# Fitting a helical minibinder to a DUF3795 protein

The surface covered in this work belonged to a DUF3795 domain-containing protein from Thermodesulfobacteriota. It combined a helical face, where hydrophobic side chains lay among lysines, with neighbouring loops rich in proline and aromatic residues. A 94-residue minibinder met it mainly through its second and third helices.

Target sequence: MDYLHLTAPCGLDCFNCAFYLVTQGDEQSLELIRSYHKLMGIPLEVMRCQGCRAHKGRPPMHALSFDRPGPCPAYACSRQKGLSFCYECDDFPCDHLHPYADRANKVPHNTKVFNLCLIKKMGLEKWAEQKAGKVRQTYFHKWWTLE

Starting binder: MTEEEIKEKNEKRAKKMENLYEEHLEDIKDLAKDKFIFKDYVENAKGMVKIALEDIKKYNYDDEDIEALFEQQDLYRKHMKRILRKNGVKVKDN

In silico complex, binder last:
């Protein structure tokens, strides 16, 4: 698996995302996406993703966020600076990574910054194989409610 | 080490991190009395340390995980200092 292509510059593990996994035939992810469509009305086609880098920072879900004229600022910044990952930046962490955004005080860690620390320490392939799934499990096994 | 010994080691390290971070947050509170900038940053930073302690009890973090948690907290402290300086607050470089 090409982990560099399937890990966002901001540290999100696209290779474990349900929206990516459904494009790979994962039945559990397909069931999840169908439930989101039924319960929330989200179009099925925007819940299919080839990864942040393949979409050049404009994943299909971006179509539901209408007021941003360009790609994800973290992706765009990493390209402008020639970085593979945001931990390579002297300004890391920055506001593009939203280190205090969305439930940061209710979940064990910001998965972006934590993943980037692990990738920097142990390397991309070891992190992807040994840690990424556990980090995602930690983040999503809290009772996460949209408020 | 046994799983139990690893867990005790990690709880001690996480407690040390919690104490250190509370000292840093108290120092920052004194320097940055402009509530406009800081309520959410301080609350989120405190919350992340408390949640890390709970997760160490729930998950068997190894040395790499704990070192990454310490680095993450240092990075958040660096970021908070950068925001303080950007808003005219004089903050120590250490």
């Amino acid at each position: 698996m090409d982990y560099l292509h399937l890990t966002a510059p901001c540290g999100l593990d696209c290779f474990n995302c349900a929206f990516y996994l459904v494009t790979q035939g994962d039945e559990q992810s397909l069931e999840l996406i169908r439930s989101y469509h039924k319960l929330m009305g989200i179009p099925l086609e925007v819940m299919r993703c080839q990864g942040c880098r393949a979409h050049k920072g404009r994943p299909p879900m971006h179509a539901l966020s209408f007021d941003r004229p360009g790609p994800c600022p973290a992706y765009a910044c990493s390209r402008q600076k020639g970085l593979s990952f945001c931990y390579e930046c002297d300004d890391f962490p920055c506001d593009h990574l939203h280190p205090y955004a969305d439930r940061a005080n209710k979940v064990p860690h910001n998965t972006k910054v934590f993943n980037l620390c692990l990738i920097k320490k142990m390397g991309l392939e070891k992190w992807a194989e040994q840690k990424a799934g556990k980090v995602r499990q930690t983040y999503f096994h809290k009772w996460w409610t949209l408020e | 080490m046994t799983e139990e010994e690893i867990k005790e080691k990690n709880e001690k390290r996480a407690k040390k991190m919690e104490n250190l971070y509370e000292e840093h947050l108290e120092d920052i509170k004194d320097l940055a009395k402009d509530k406009f900038i800081f309520k959410d940053y301080v609350e989120n930073a405190k919350g992340m340390v408390k949640i890390a302690l709970e997760d160490i009890k729930k998950y068997n973090y190894d040395d790499e995980d704990i070192e990454a948690l310490f680095e993450q907290q240092d990075l958040y402290r660096k970021h908070m200092k950068r925001i303080l300086r950007k808003n005219g607050v004089k903050v120590k470089d250490n």

Every structure and binding outcome here came from computation, not from experiment. A script chose the replacements, and each step was built on and compared with the current lead, the best design up to that point. To keep the chains apart, note that every residue named with a number below 90 is the binder's, and the rest are the target's.

## 1. Q72R

We began in binder helix 3, where Q72 rested against the target's F114 and hydrogen-bonded to its backbone. Variant Q72R was predicted to behave as a severely compromised binder, and the starting design stayed in front. No reliable bound structure emerged, so new contacts could not be read. Arginine is longer than glutamine and positively charged, and it probably fitted poorly into this close, largely hydrophobic spot.

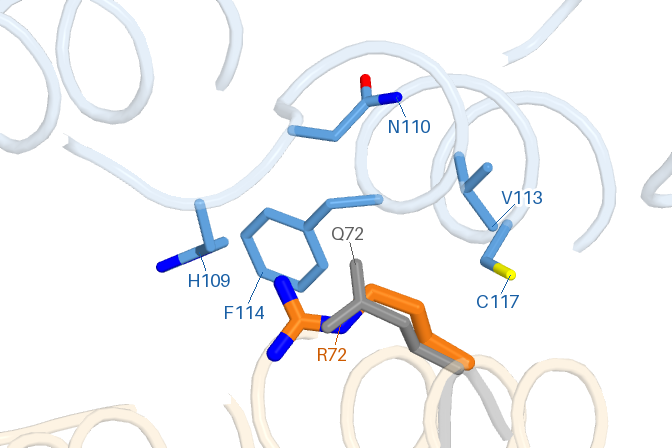
Q72R near target H109, N110, V113, F114 and C117, with the old side chain gray, the new one orange and target residues blue. These views use one predicted model apiece and draw its polar contacts as dashes; only those that persist from model to model count as bonds in the text.

## 2. Y41F and D62I

Y41, in helix 2, lay against the target's Y100, while D62, in the loop before helix 3, formed a salt bridge with K131. As for Y41F with D62I, the binder ended up with far worse predicted binding, and both were dropped. The complex could not be modelled with confidence. Losing the aspartate's charge was a plausible cause, but its effect could not be separated from losing the tyrosine hydroxyl.

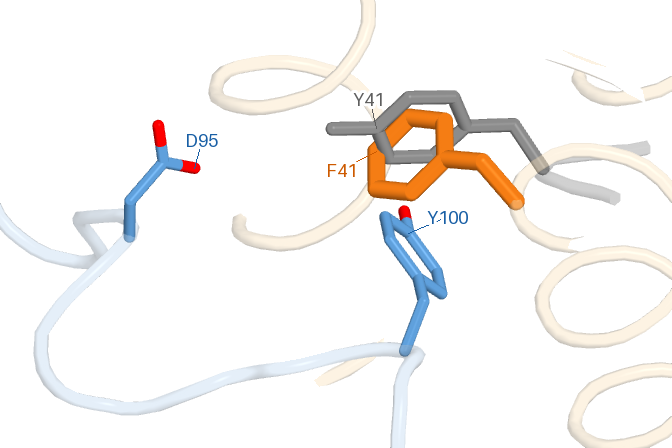
Y41F beside target D95 and Y100.

## 3. K33E and K57E

Neither K33, in a binder loop, nor K57, in helix 2, touched the target consistently. Judged against the current lead, K33E with K57E conferred essentially no change in computed binding, so the lead stood. The glutamates found no lasting partners either, suggesting that charge away from the interface mattered little here.

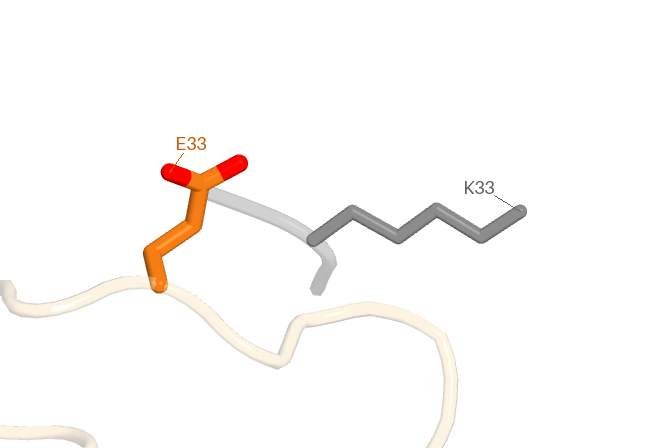
K33E, with the old binder laid onto the new pose and no target residue close enough to be drawn.

## 4. D65E

D65, early in helix 3, leaned on the target's K131 and paired with its charge. With D65E on the binder, predicted affinity increased, and this variant became the current lead. E65 kept K131 and also formed a salt bridge with K134, presumably because its extra methylene extended the acid's reach. Elsewhere, Y76 gained a hydrogen bond to the N110 backbone, while Y59 left T138 and H79 lost its bond to the P93 backbone.

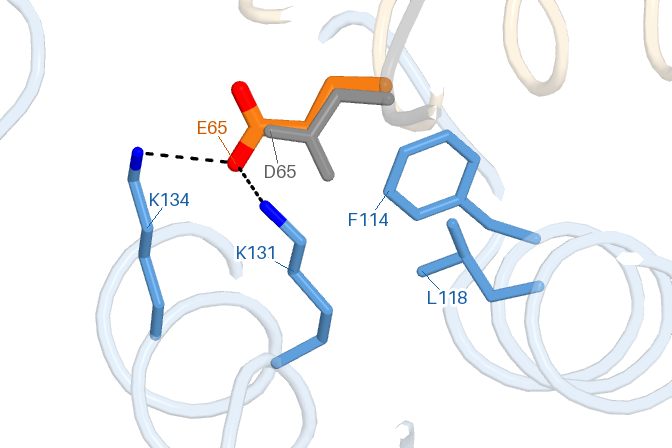
D65E among target F114, L118, K131 and K134.

## 5. M48Q

M48, in helix 2, sat against target Y100 and A104, with a main-chain hydrogen bond to the latter. Variant M48Q behaved in the model as a binder roughly equivalent to the current lead, and was not kept. Q48 only grazed these residues and the stretch from V107 to N110, while H79 made further contacts with P93 and D95. Either the methionine contributed little, or those gains offset its loss.

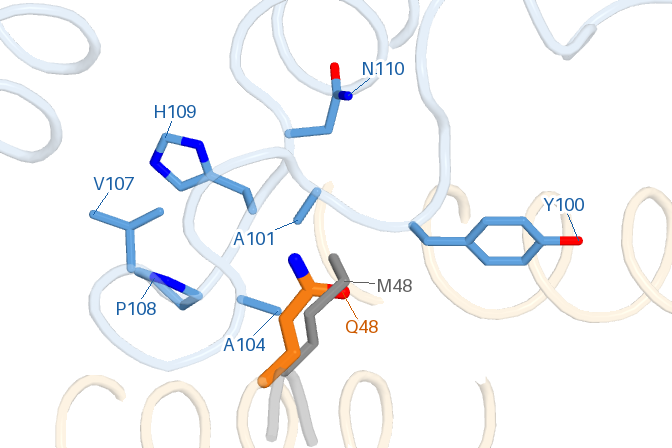
M48Q with target Y100, A101, A104 and V107 through N110.

## 6. E64Q and Q72M

In helix 3, E64 touched target K121 and M122. Q72 now lay against H109 and hydrogen-bonded to the backbones of P108 and F114. As for E64Q with Q72M, the binder was expected to bind worse, and the pair was discarded. Q64 retained only M122, while M72 nestled against H109, V113 and F114 without the hydrogen bonds. Either the missing amide or the missing negative charge could have been responsible.

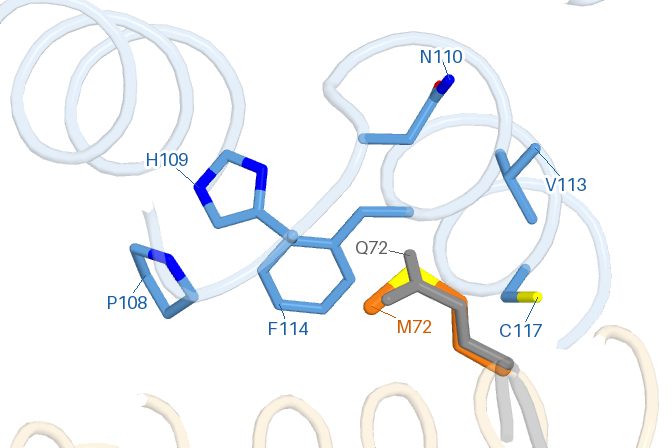
Q72M with target P108, H109, N110, V113, F114 and C117.

## 7. Q72R and Y76P

This step combined arginine at the backbone-binding Q72 with proline one turn along. There, Y76 contacted target P99, Y100, N110 and V113, with hydrogen bonds to Y100 and N110. Judged against the current lead, Q72R with Y76P conferred greatly diminished predicted binding, and the lead was unchanged. No dependable pose was found. Proline removes the aromatic ring and tends to break helices, but Q72R alone had done similar damage, so the proline's share was unknown.

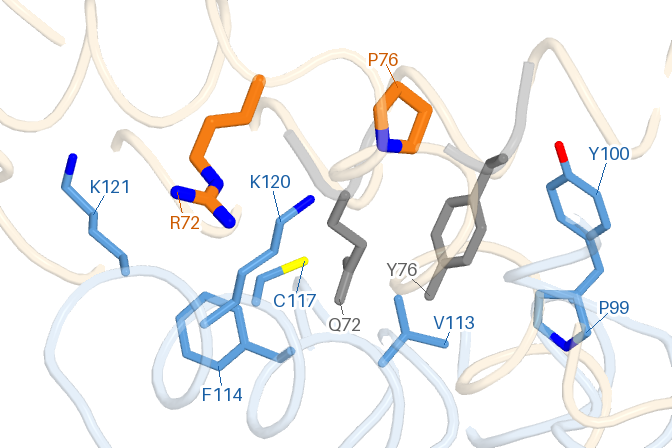
Y76P and Q72R laid onto the earlier design's pose, with target P99, Y100, V113, F114, C117, K120 and K121.

## 8. E67K

E67, in helix 3, lay along the target's K121 and formed a salt bridge with it. With E67K on the binder, computed affinity decreased sharply, and the replacement was rejected. K67 scarcely met K121, and L69 lost contact with F114. Turning attraction into repulsion probably explained the drop, which a renewed salt bridge between D55 and K142 did not rescue.

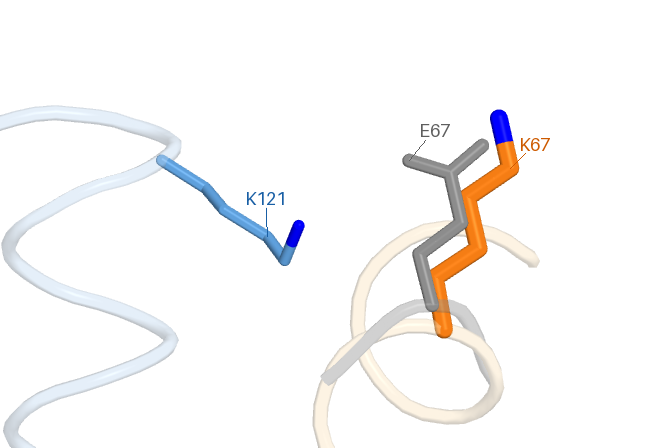
E67K beside target K121.

## 9. I51F

I51, in helix 2, rested on the target loop from N105 to P108. Variant I51F behaved as a compromised binder in the prediction and was set aside. F51 touched the same residues, but Q72 lost its hydrogen bond to the P108 backbone. The larger ring may have disturbed the local fit without reaching anything new.

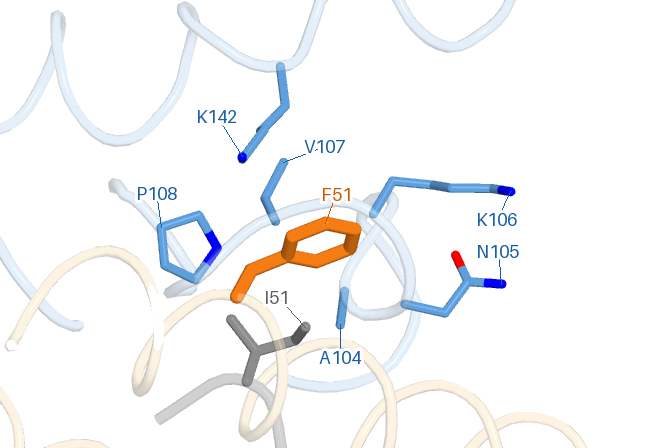
I51F with target A104 through P108 and K142.

## 10. Y41F and N44T

Y41 and N44, both in helix 2, contacted the target's Y100; N44 also hydrogen-bonded to its backbone and touched A104. As for Y41F with N44T, the binder ended up with weaker modelled binding, and neither was kept. F41 had no persistent partner, and T44 merely leaned on Y100. A looser hold on that loop was the likely cost, though neither replacement was isolated.

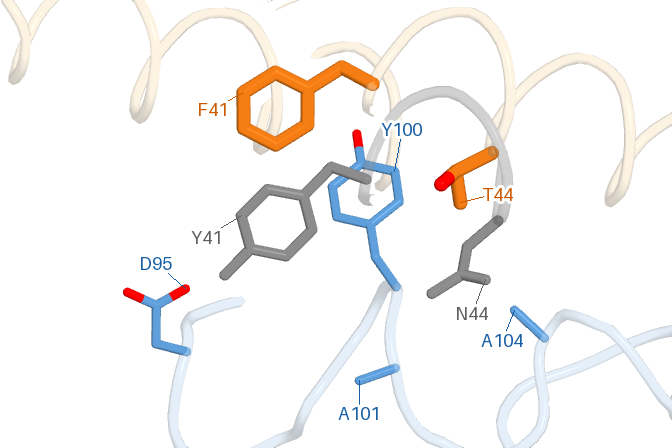
N44T and Y41F near target D95, Y100, A101 and A104.

## 11. A68N

The small A68, in helix 3, fitted against target F114 and L118. Judged against the current lead, A68N conferred diminished predicted binding and went no further. N68 added hydrogen bonds to K121 and the F114 backbone and reached C117, yet E64 and E67 lost their packing against K121. A bigger, polar side chain apparently displaced its neighbours, so new hydrogen bonds were no guarantee of a better interface.

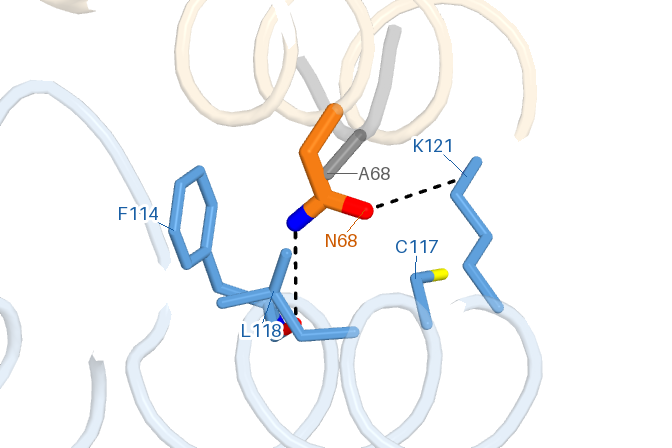
A68N among target F114, C117, L118 and K121.

## 12. A45W

A45, in helix 2, touched the target's Y100 with only a methyl group to offer. With A45W on the binder, expected affinity increased, making this the current lead, with D65E retained. W45 had the same partner, so the contacts alone did not explain the gain. The broad indole ring plausibly buried more of the tyrosine.

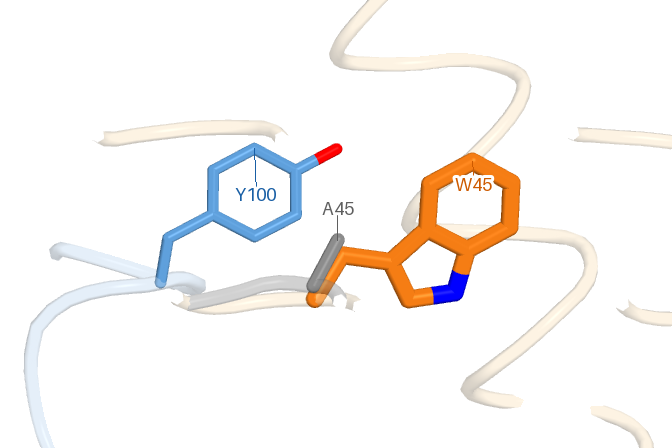
A45W against target Y100.

## 13. D62K

The binder's loop residue D62 still formed its salt bridge with target K131. Variant D62K was computed to behave as a weaker binder, and the aspartate stayed. K62 hardly contacted K131; E64 took up a bridge to that lysine, while E65 lost K134. A positive charge seemed to unsettle the acidic cluster, consistent with the earlier loss when D62I was one of a pair.

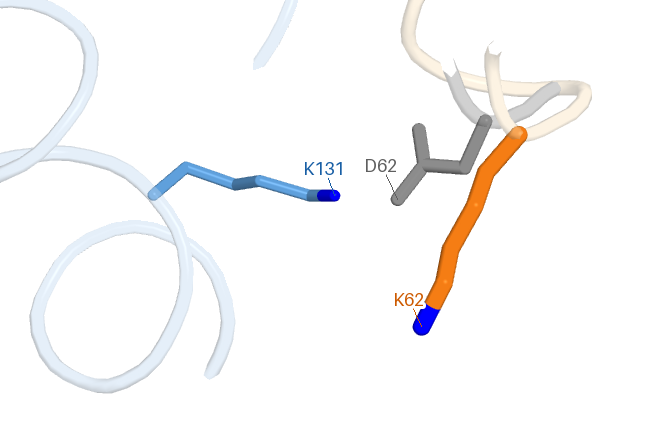
D62K beside target K131.

## 14. Y41K and D55L

In helix 2, Y41 lay against target Y100, and D55 formed a salt bridge with K142. As for Y41K with D55L, the binder ended up with better predicted binding, and both entered the current lead.

The pose shifted. K41 only brushed D95 and Y100, while L55 settled against T138, Y139 and W144. I51 and E54 also reached W144, and E54 took over the bridge to K142. Meanwhile, N44 lost its hydrogen bond to Y100, and M48 left A104. Hydrophobic packing around W144 offered an attractive explanation, but neither replacement was tested alone.

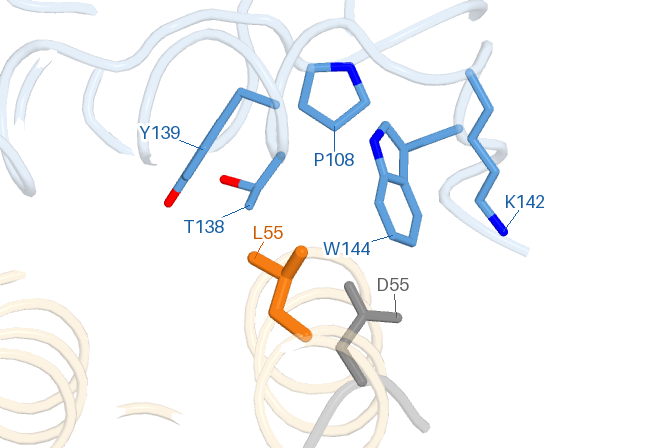
D55L with target P108, T138, Y139, K142 and W144.

## 15. I51Q

In the shifted pose, the binder's I51 contacted target P108 and W144. Judged against the current lead, I51Q conferred weaker modelled binding, so isoleucine remained. Q51 touched Y139 instead, and E54 also lost W144. A polar amide was probably a poor substitute for a compact hydrocarbon beside these rings.

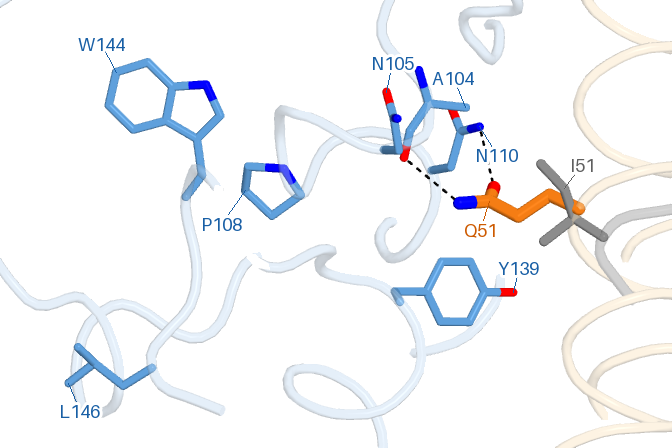
I51Q with target A104, N105, P108, N110, Y139, W144 and L146.

## 16. I51V and L75A

This step shortened both I51, against target P108 and W144, and helix 3's L75, against F92 and P93. With I51V and L75A on the binder, predicted affinity roughly matched the current lead, which stayed in place. V51 kept W144 and met Y139, while A75 retained the leucine's partners. H79 exchanged its hydrogen bond to D95 for one to the D91 backbone. Smaller hydrophobic residues seemed tolerable, at least together.

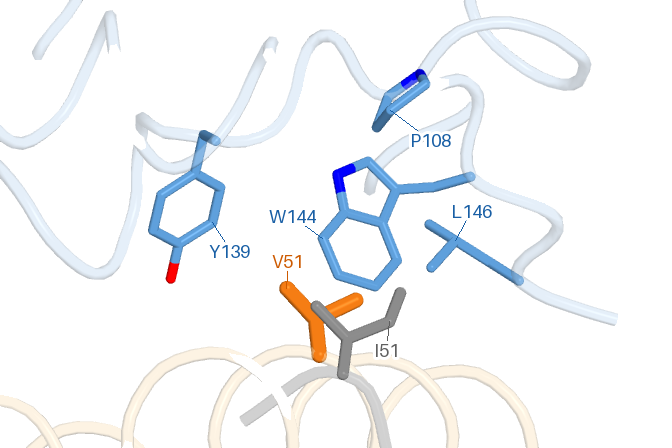
I51V with target P108, Y139, W144 and L146.

## What the target wanted

The best design overall came from step 14 and carried Y41K, A45W, D55L and D65E. Its predicted binding was far better than the start's, and its interface was modelled with confidence.

Final binder: MTEEEIKEKNEKRAKKMENLYEEHLEDIKDLAKDKFIFKDKVENWKGMVKIALELIKKYNYDDEEIEALFEQQDLYRKHMKRILRKNGVKVKDN

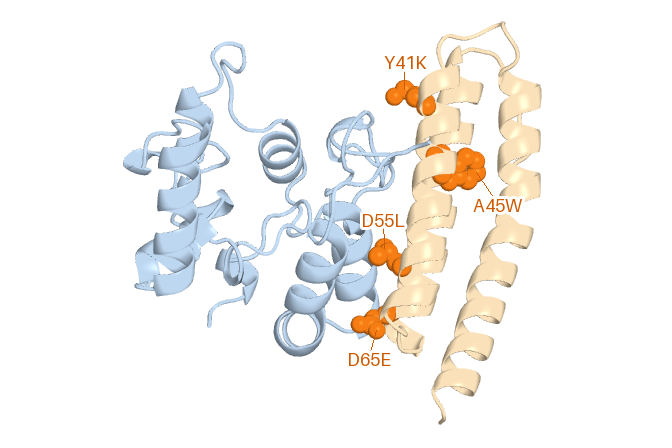
The final complex, with the target pale blue, the binder pale orange and side chains differing from the start shown as orange spheres.

The predictions favored acids facing the target's lysines: D62 at K131, the longer E65 at K131 and K134, and E67 at K121. In helix 3, they favored a small A68 against F114 and L118, and Q72 bonded to the F114 backbone. Y76, H79 and R82 held the loop running from D91 to Y100, although none was tested alone.

In helix 2, the predictions favored a large aromatic at 45 against Y100 and a compact hydrophobic residue at 51. L55 against T138, Y139 and W144 was favored in company with K41. Positions 33, 48, 57 and 75 appeared tolerant of the replacements tried.

They argued against lysine at 62 or 67, arginine at 72, asparagine at 68, and phenylalanine or glutamine at 51. Overall, the models preferred a binder that answered the lysines with negative charge and met the aromatic rings with hydrophobic side chains of a fitting size.